# Changing a nanobody against a bacterial DUF4258 protein

The target is a DUF4258 domain-containing protein from bacteria.

Target sequence: MHELNPEAAATFIRDILTDRHRGSISFTKHARKQMALRGYTTQDVIHILGSGMVMDKDLKPNGQLHCRVEGRDLDGDMGIVVTAILDESRLLVITVLGGT

Starting nanobody, numbered sequentially rather than by an antibody scheme: QVQLQESGGGLVQAGGSLRLSCAAAGRTDNILSVGWFRQAPGKEREFVGTMLSFNGKAYYADSVKGRFIISRDNAKNTVYLQMNSLKPEDTAVYYCAARAYSSSNRGYTIYWGQGTQVTVSS

Computed backbone of the complex, before any changes:
Amino acid sequence: MHELNPEAAATFIRDILTDRHRGSISFTKHARKQMALRGYTTQDVIHILGSGMVMDKDLKPNGQLHCRVEGRDLDGDMGIVVTAILDESRLLVITVLGGT
Amino acid sequence: QVQLQESGGGLVQAGGSLRLSCAAAGRTDNILSVGWFRQAPGKEREFVGTMLSFNGKAYYADSVKGRFIISRDNAKNTVYLQMNSLKPEDTAVYYCAARAYSSSNRGYTIYWGQGTQVTVSS
């Protein structure tokens, strides 16, 4: 198997977000701090992850796939979420960044 | 498009081993996972195990844990199912399936192989 393309990675993230039985999303302490500074709710982060584009990805030695997802928050402003795909059902938000 | 071809099925005595292959052709950079399913006569198709493309981790149905091992060879675009300690109840047609991203619906499509017969005699 070859490395996962950006569109397939975005689909993987969306599948986790919509899996009512097994899907879960968690946040690092750093991510929660950055969300507070930016005024982002969990719903803003989920919206960016569910509707955005994967602009960069990095497979870590521990098997996590780190994805930089760019999209619009609930106010329509550009935002960036860095999330790790931990497995088929779990996401860990590493940080959030401003657009621009 | 992804084309899948299973091979390696056959007749084996209980307690024996068999390795199935699932060779993928066509576009493979959009494959999210490759899984194995089986269908015995008169029964519904059941999940055996799957492997995530991005990290190669595999997950198994309880009925095969500890006996079946999914592995891959990225250079050959092939996923394997090593079946050990086979039982007559493992008799089935085995299918590989690829869950692949589809840009046309921004979701995924499941591509199935044609299947390979595994028969375990007592």
């Amino acid at each position: 198997m070859h490395e996962l393309n950006p569109e397939a990675a975005a689909t993987f993230i969306r599948d986790i977000l919509t899996d009512r039985h097994r899907g879960s999303i968690s946040f690092t302490k750093h991510a929660r701090k950055q969300m507070a500074l930016r005024g982002y709710t969990t719903q803003d982060v989920i919206h960016i992850l569910g509707s955005g584009m994967v602009m960069d990805k990095d497979l870590k030695p521990n098997g996590q796939l780190h994805c930089r997802v760019e999209g619009r928050d609930l106010d329509g402003d550009m935002g960036i979420v860095v999330t790790a795909i931990l497995d088929e059902s779990r996401l860990l938000v590493i940080t959030v960044l401003g657009g621009t | 498009q992804v084309q899948l071809q299973e091979s390696g099925g056959g007749l084996v005595q209980a307690g024996g081993s068999l390795r199935l292959s699932c060779a993928a052709a066509g576009r493979t950079d959009n494959i999210l996972s490759v899984g194995w399913f089986r269908q015995a006569p008169g029964k519904e198709r059941e999940f055996v195990g799957t492997m995530l493309s991005f990290n190669g981790k595999a997950y198994y149905a309880d009925s095969v844990k500890g006996r079946f091992i999914i592995s891959r060879d990225n250079a050959k675009n092939t996923v394997y199912l090593q079946m050990n300690s086979l039982k007559p109840e493992d008799t089935a047609v085995y299918y590989c399936a690829a869950r692949a991203y589809s840009s046309s619906n921004r979701g995924y499509t499941i591509y199935w192989g044609q299947g390979t017969q595994v028969t375990v005699s007592s």

Every structure and binding outcome here comes from computation, not from experiment.

## Candidate 1: L32I

The starting nanobody is the first template, the best design so far. Its L32, in CDR1, rests against target L4, A8 and F12. With isoleucine there, computed binding goes down, and the complex cannot be modelled reliably. Isoleucine is the same size as leucine but branches nearer the backbone, so this patch may be sensitive to shape.

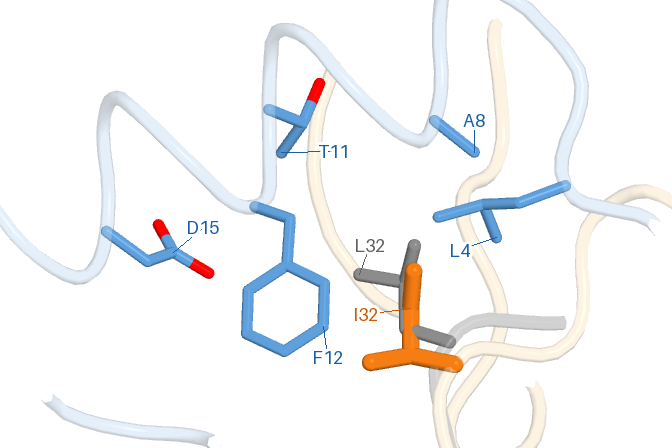
L32I near target L4, A8 and F12, with the old side chain in gray, the new one in orange and target residues in blue. These views use one predicted model apiece and draw its polar contacts as dashes; only those that persist from model to model count as bonds in the text.

## Candidate 2: L32W, T50K and L52A

Binder L32 touches target L4, A8 and F12. In CDR2, T50 grazes target E88, while L52 lies against target F12, D87 and E88. The candidate underperforms in silico and has no dependable pose. Tryptophan may crowd one side of F12 while alanine uncovers another, but the three effects cannot be separated.

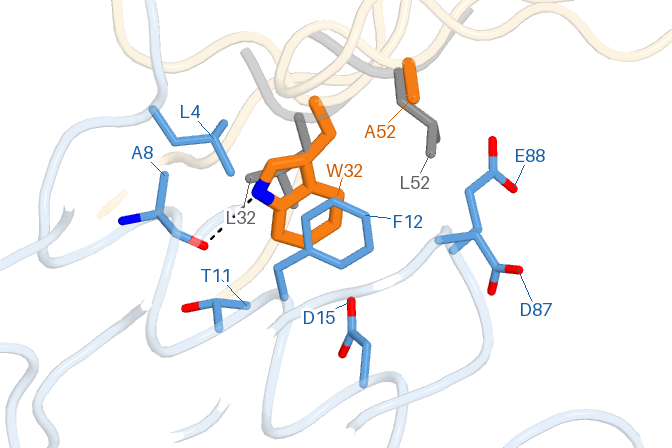
L32W and L52A with target A8, F12, D87 and E88.

## Candidate 3: R106W and G107D

In CDR3, R106 makes a backbone hydrogen bond to target R14, although their positive charges sit close together. Binder G107 brushes target T11 and R14. Replacing both is predicted to diminish binding, and the pose becomes uncertain. The new charge should suit R14, so added bulk or lost glycine flexibility may be the obstacle.

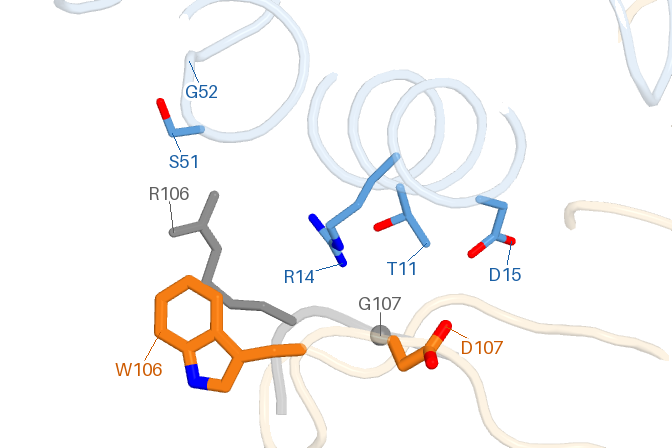
R106W and G107D near target T11, R14 and D15.

## Candidate 4: Y108H

Binder Y108, also in CDR3, leans on target D15. With histidine in its place, computed binding goes up sharply, and this candidate becomes the template.

H108 keeps that contact and adds a hydrogen bond to D15. Elsewhere, target L4 trades binder L32 for F54, and binder Y101 leaves target T11. The new bond is the likely benefit, since a histidine ring nitrogen can donate a hydrogen bond to a carboxylate.

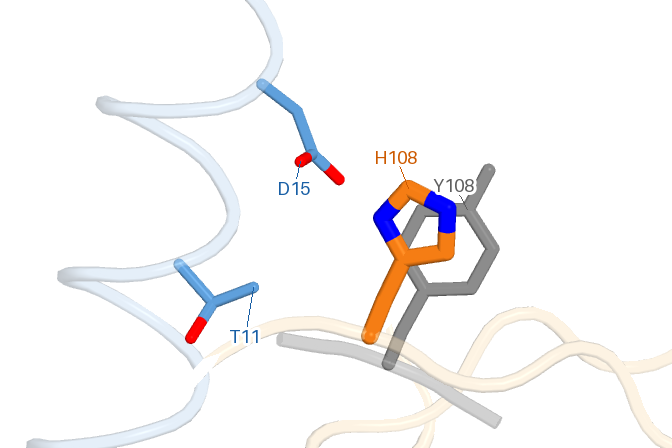
Y108H beside target T11 and D15.

## Candidate 5: D29G, I31K and L32W

All three changes fall in CDR1. Binder D29 lies against target N5, their backbones hydrogen-bonded. Binder I31 touches target M1, and L32 now meets target A8, T11 and F12. The candidate underperforms by a wide margin in silico, with no reliable pose. A looser backbone, a charge beside methionine and an oversized ring could each contribute.

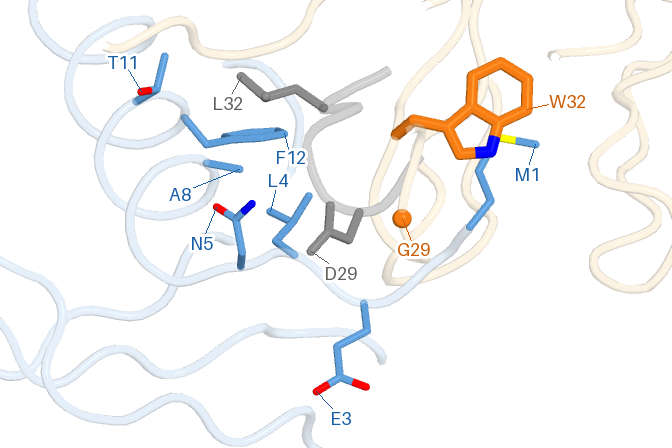
L32W and D29G, overlaid on the template's pose, with target N5, A8, T11 and F12.

## Candidate 6: N30G, L52Y and N105S

Binder N30 skims target N5 and A8, L52 contacts target F12, D87 and E88, and N105 in CDR3 has no lasting partner. Computed binding is essentially unchanged, so the template stays.

Y52 retains F12 and E88. Binder F54 picks up D87 and binder Y59 hydrogen-bonds to E88, but binder N55 loses its hold on target G63. These gains and losses may cancel.

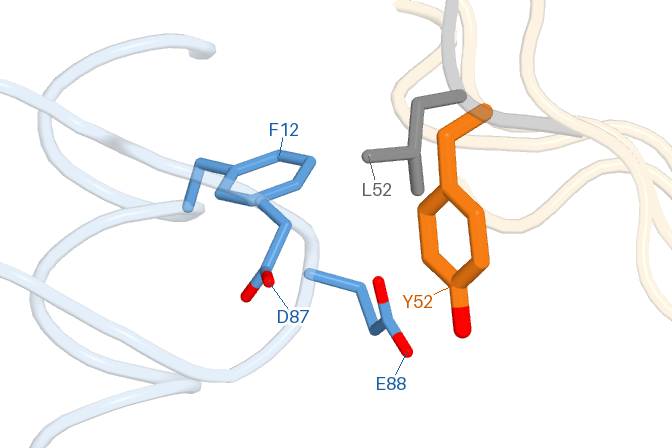
L52Y with target F12, D87 and E88.

## Candidate 7: N30S, L52I and R106G

Binder N30 again starts at the edge of target N5 and A8, and L52 against target F12, D87 and E88. In this template, binder R106 has no consistent contact. The combination outperforms in silico, and all three changes carry forward.

S30 and I52 keep their predecessors' partners, while G106 just reaches target R14. Isoleucine may fit more snugly, or removing a positive charge near R14 may help, but no single change can take the credit.

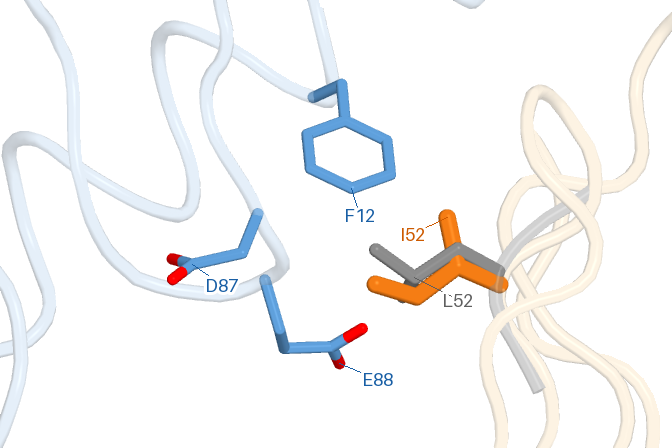
L52I with target F12, D87 and E88.

## Candidate 8: I31T

Binder I31 rests on target M1. Threonine, smaller and more polar, is predicted to diminish binding greatly.

T31 finds no stable partner, and the nanobody shifts. Binder D29 loses a hydrogen bond to target N5, framework N74 loses its packing against target H2, and framework N77 loses its bond to the target M1 backbone. Isoleucine probably helps seat the binder along the target's N-terminus.

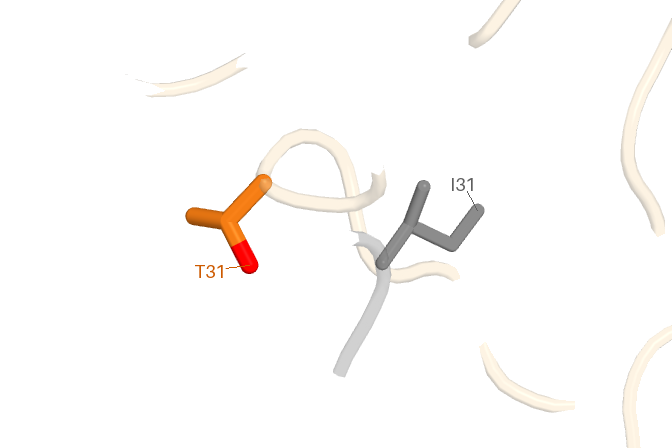
I31T, with the earlier binder overlaid on the candidate's pose.

## Candidate 9: D29S

Binder D29 sits against target N5 and now hydrogen-bonds to it through both backbone and side chain. With serine, computed binding goes down steeply, and no trustworthy pose emerges. Serine could in principle keep the backbone bond, which suggests that aspartate's reach or charge matters.

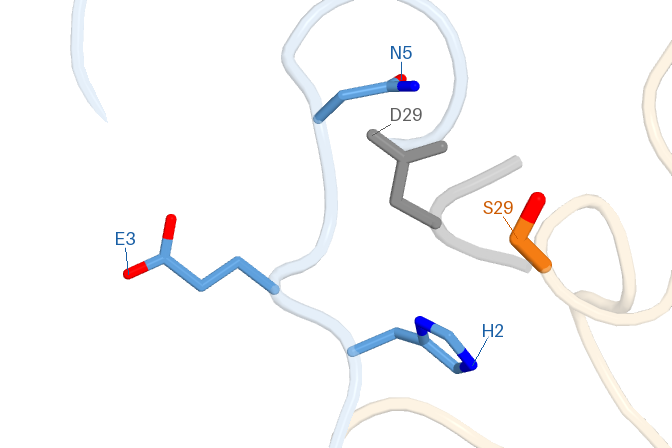
D29S near target H2, E3 and N5.

## Candidate 10: V34M and F54Y

Binder V34 makes only glancing contact with target M1, whereas F54 in CDR2 nestles among target L4, F12, L65 and I85. This pair underperforms heavily in silico, leaving the pose unresolved. Burying a tyrosine hydroxyl in that hydrophobic pocket could be costly, though the longer methionine might also disturb the binder.

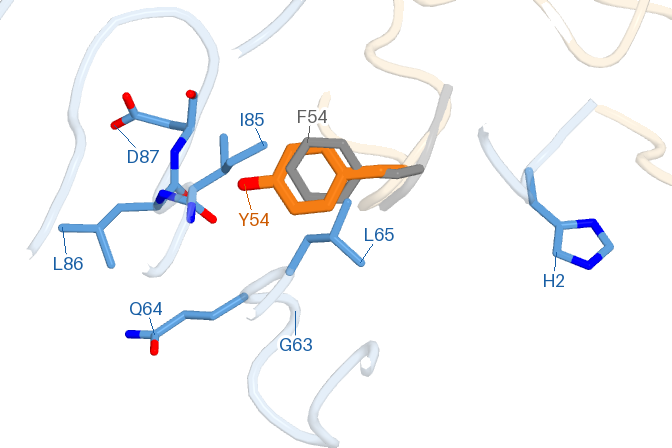
F54Y, overlaid on the template's pose, near target G63, L65, I85 and D87.

## Candidate 11: S30L, S53F and N55S

Binder S30 lightly touches target N5 and A8, S53 grazes target M1, H2 and L4, and N55 rests on target G63. Together the changes are predicted to diminish binding severely. The nanobody cannot be placed reliably, so the cause is unclear. The two serine sites may lack room for large side chains.

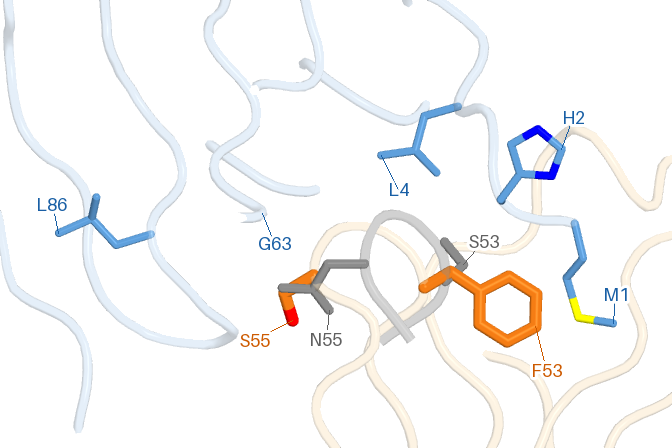
N55S and S53F, overlaid on the template's pose, with target M1, H2, L4 and G63.

## Candidate 12: D29S and H108F

Binder D29 hydrogen-bonds to target N5, and binder H108 to target D15. Computed binding goes far down when both are replaced, and the pose is again uncertain. D29S has that effect alone, so this candidate says little about phenylalanine at 108.

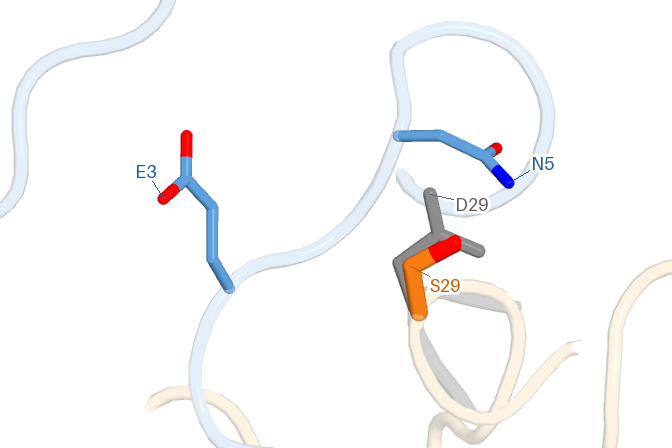
D29S, overlaid on the template's pose, beside target E3 and N5.

## Candidate 13: I52Y and N55S

In CDR2, I52 contacts target F12, D87 and E88, and N55 touches target G63. The candidate greatly underperforms the template in silico.

Y52 keeps F12 and E88, gives up D87 and hydrogen-bonds to target R22. S55 leaves G63 to touch D87 and bond with E88, and binder F54 and K57 also gain contacts. These additions do not ensure a better fit: the loop's earlier seating may be worth more.

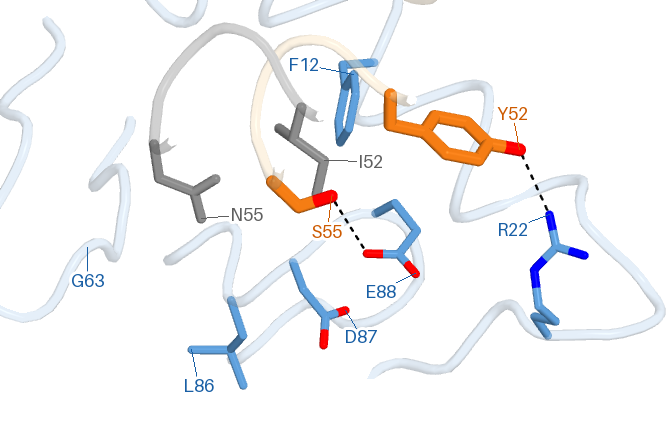
I52Y and N55S with target F12, R22, G63, D87 and E88.

## Candidate 14: S30N and I52Y

Binder S30 borders target N5 and A8, while I52 lies across target F12, D87 and E88. With both changed, computed binding goes down markedly.

N30 remains peripheral, and Y52 again cedes D87 to binder F54. Binder Y59 and D29 gain hydrogen bonds, but binder L32 loses target T11 and binder N74 loses target H2. Tyrosine may displace the surrounding interface, yet candidate 6 tolerates it, so context or S30N may matter too.

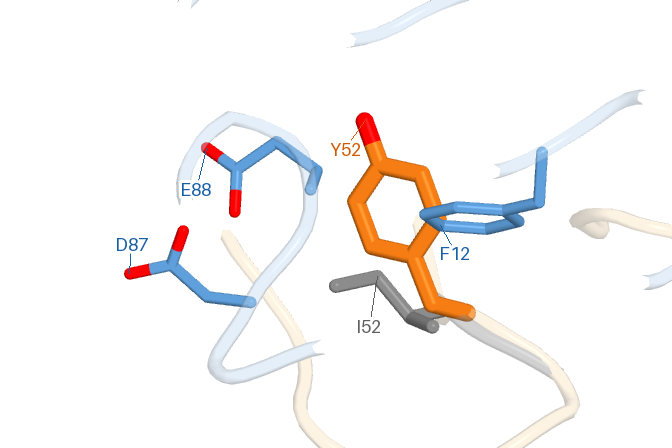
I52Y beside target F12, D87 and E88.

## Candidate 15: S30N and H108Y

Both changes restore starting residues. Binder S30 has faint contact with target N5 and A8, and H108 hydrogen-bonds to target D15. The reversal is predicted to diminish binding substantially.

Y108 lies against target T11 and D15 without that bond. Binder Y101 regains T11, and binder N74 moves its hydrogen bond from target H2 to the M1 backbone. Given candidate 4, the missing D15 bond is the likeliest cause, although N30 may contribute.

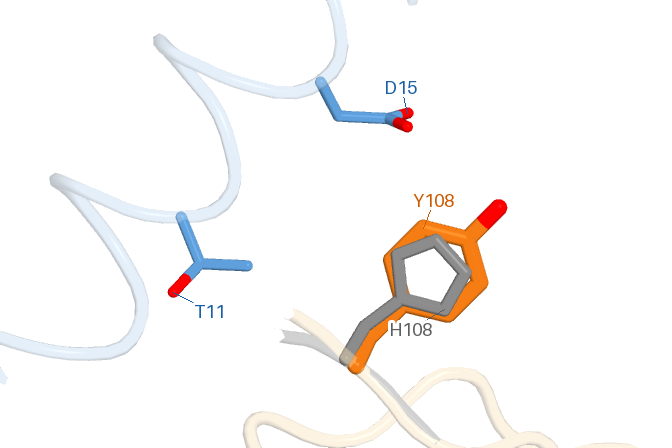
H108Y with target T11 and D15.

## Candidate 16: H108F

Here binder H108, the hydrogen-bond partner of target D15, changes alone. Phenylalanine underperforms strongly in silico.

F108 touches target T11 and D15, but its ring has no hydrogen-bond donor. Binder L32 loses T11, while binder D29 gains a backbone bond to target N5. Neither phenylalanine nor tyrosine bonds to D15, which suggests that this site needs a donor placed where histidine puts it.

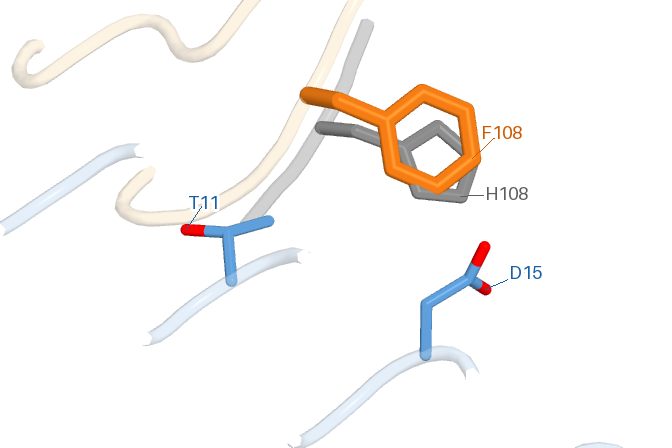
H108F with target T11 and D15.

## Candidate 17: L32V

Binder L32 spans A8, T11 and F12 on the target's helix. Shortening it to valine sends computed binding down sharply.

V32 keeps A8 and F12 but no longer reaches T11, which binder H108 now touches. Together with L32I, this suggests that leucine's length and branching suit the helix better than a beta-branched side chain does.

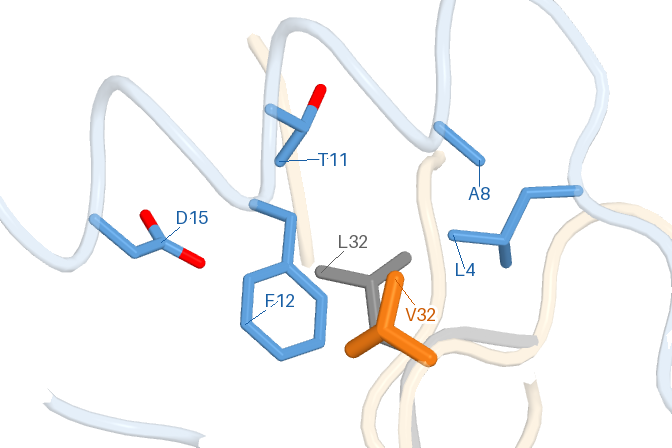
L32V near target A8, T11 and F12.

## Candidate 18: Y59Q and N105T

Binder Y59, in CDR2, only brushes target D87 and E88, and binder N105 has no persistent contact. These changes are predicted to boost binding, and both enter the template.

Neither new residue holds on to the target, although binder D29 gains a backbone hydrogen bond to target N5. That bond also appears in candidates 14 and 16, so the contacts do not readily explain the gain.

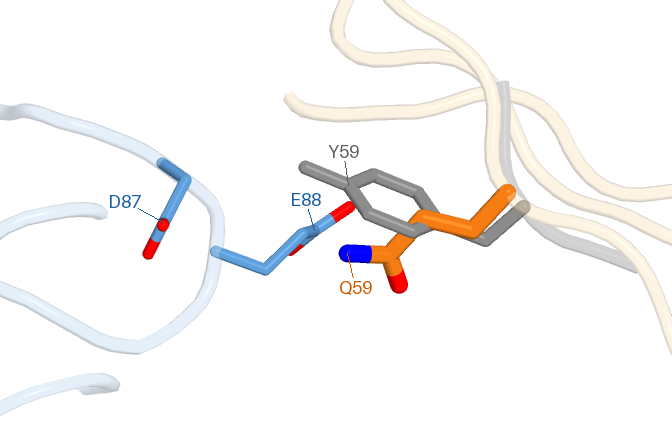
Y59Q near target D87 and E88.

## Candidate 19: N55K

In this template, binder N55 lies against target G63 and hydrogen-bonds to its backbone. Lysine underperforms in silico, so asparagine stays. K55 bonds to the backbone of target L86 instead, and is probably too long to reproduce the close fit against the G63 loop.

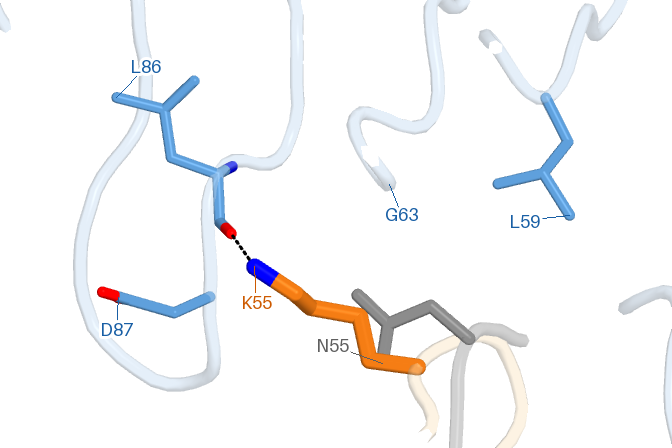
N55K with target L59, G63, L86 and D87.

## The resulting design

Candidate 18 is the best overall and far outperforms the starting nanobody in silico, with a confidently modelled interface. It carries N30S, L52I, Y59Q, N105T, R106G and Y108H.

Final sequence: QVQLQESGGGLVQAGGSLRLSCAAAGRTDSILSVGWFRQAPGKEREFVGTMISFNGKAQYADSVKGRFIISRDNAKNTVYLQMNSLKPEDTAVYYCAARAYSSSTGGHTIYWGQGTQVTVSS

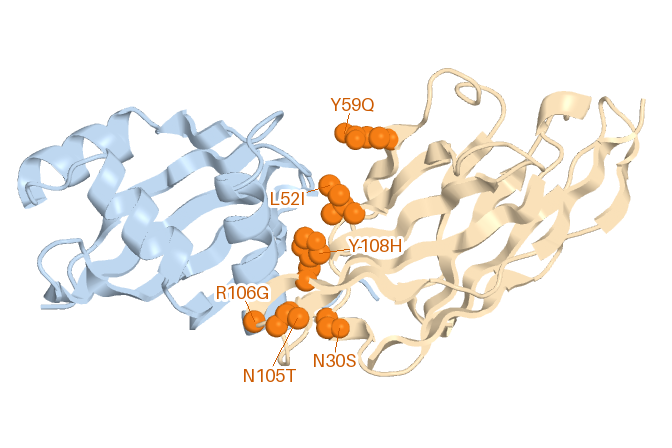
The whole final complex, with the target in pale blue, the binder in pale orange and side chains that differ from the start as orange spheres.

## What this target wants from a binder

The predictions favor a hydrophobic center around target F12. Binder L32 covers target A8, T11 and F12, while I52 spans target F12, D87 and E88. Binder F54 sits among target L4, F12, L59, L65 and I85, and Y101 extends the helix contact to target E7 and A8. Leucine at 32 is supported by single changes, whereas the evidence at 52 and 54 comes only from combinations.

Around that center, they favor precisely placed polar groups. The clearest is histidine at binder 108, hydrogen-bonded to target D15, with binder R99 forming salt bridges to target D15 and E88. Aspartate at binder 29 holds target N5, and asparagine at 55 meets the target G63 backbone. Hydrophobic binder I31 appears to help position framework N74 and N77 at the target's N-terminus.

The predictions disfavor beta-branched residues at binder 32, threonine at 31, serine at 29, lysine at 55, and phenylalanine or tyrosine at 108. Tryptophan at 32, phenylalanine at 53 and tyrosine at 52 or 54 also warrant caution, though none is tested alone. Across this surface, predicted binding seems to depend more on each side chain's shape and reach than on adding bulk or contacts.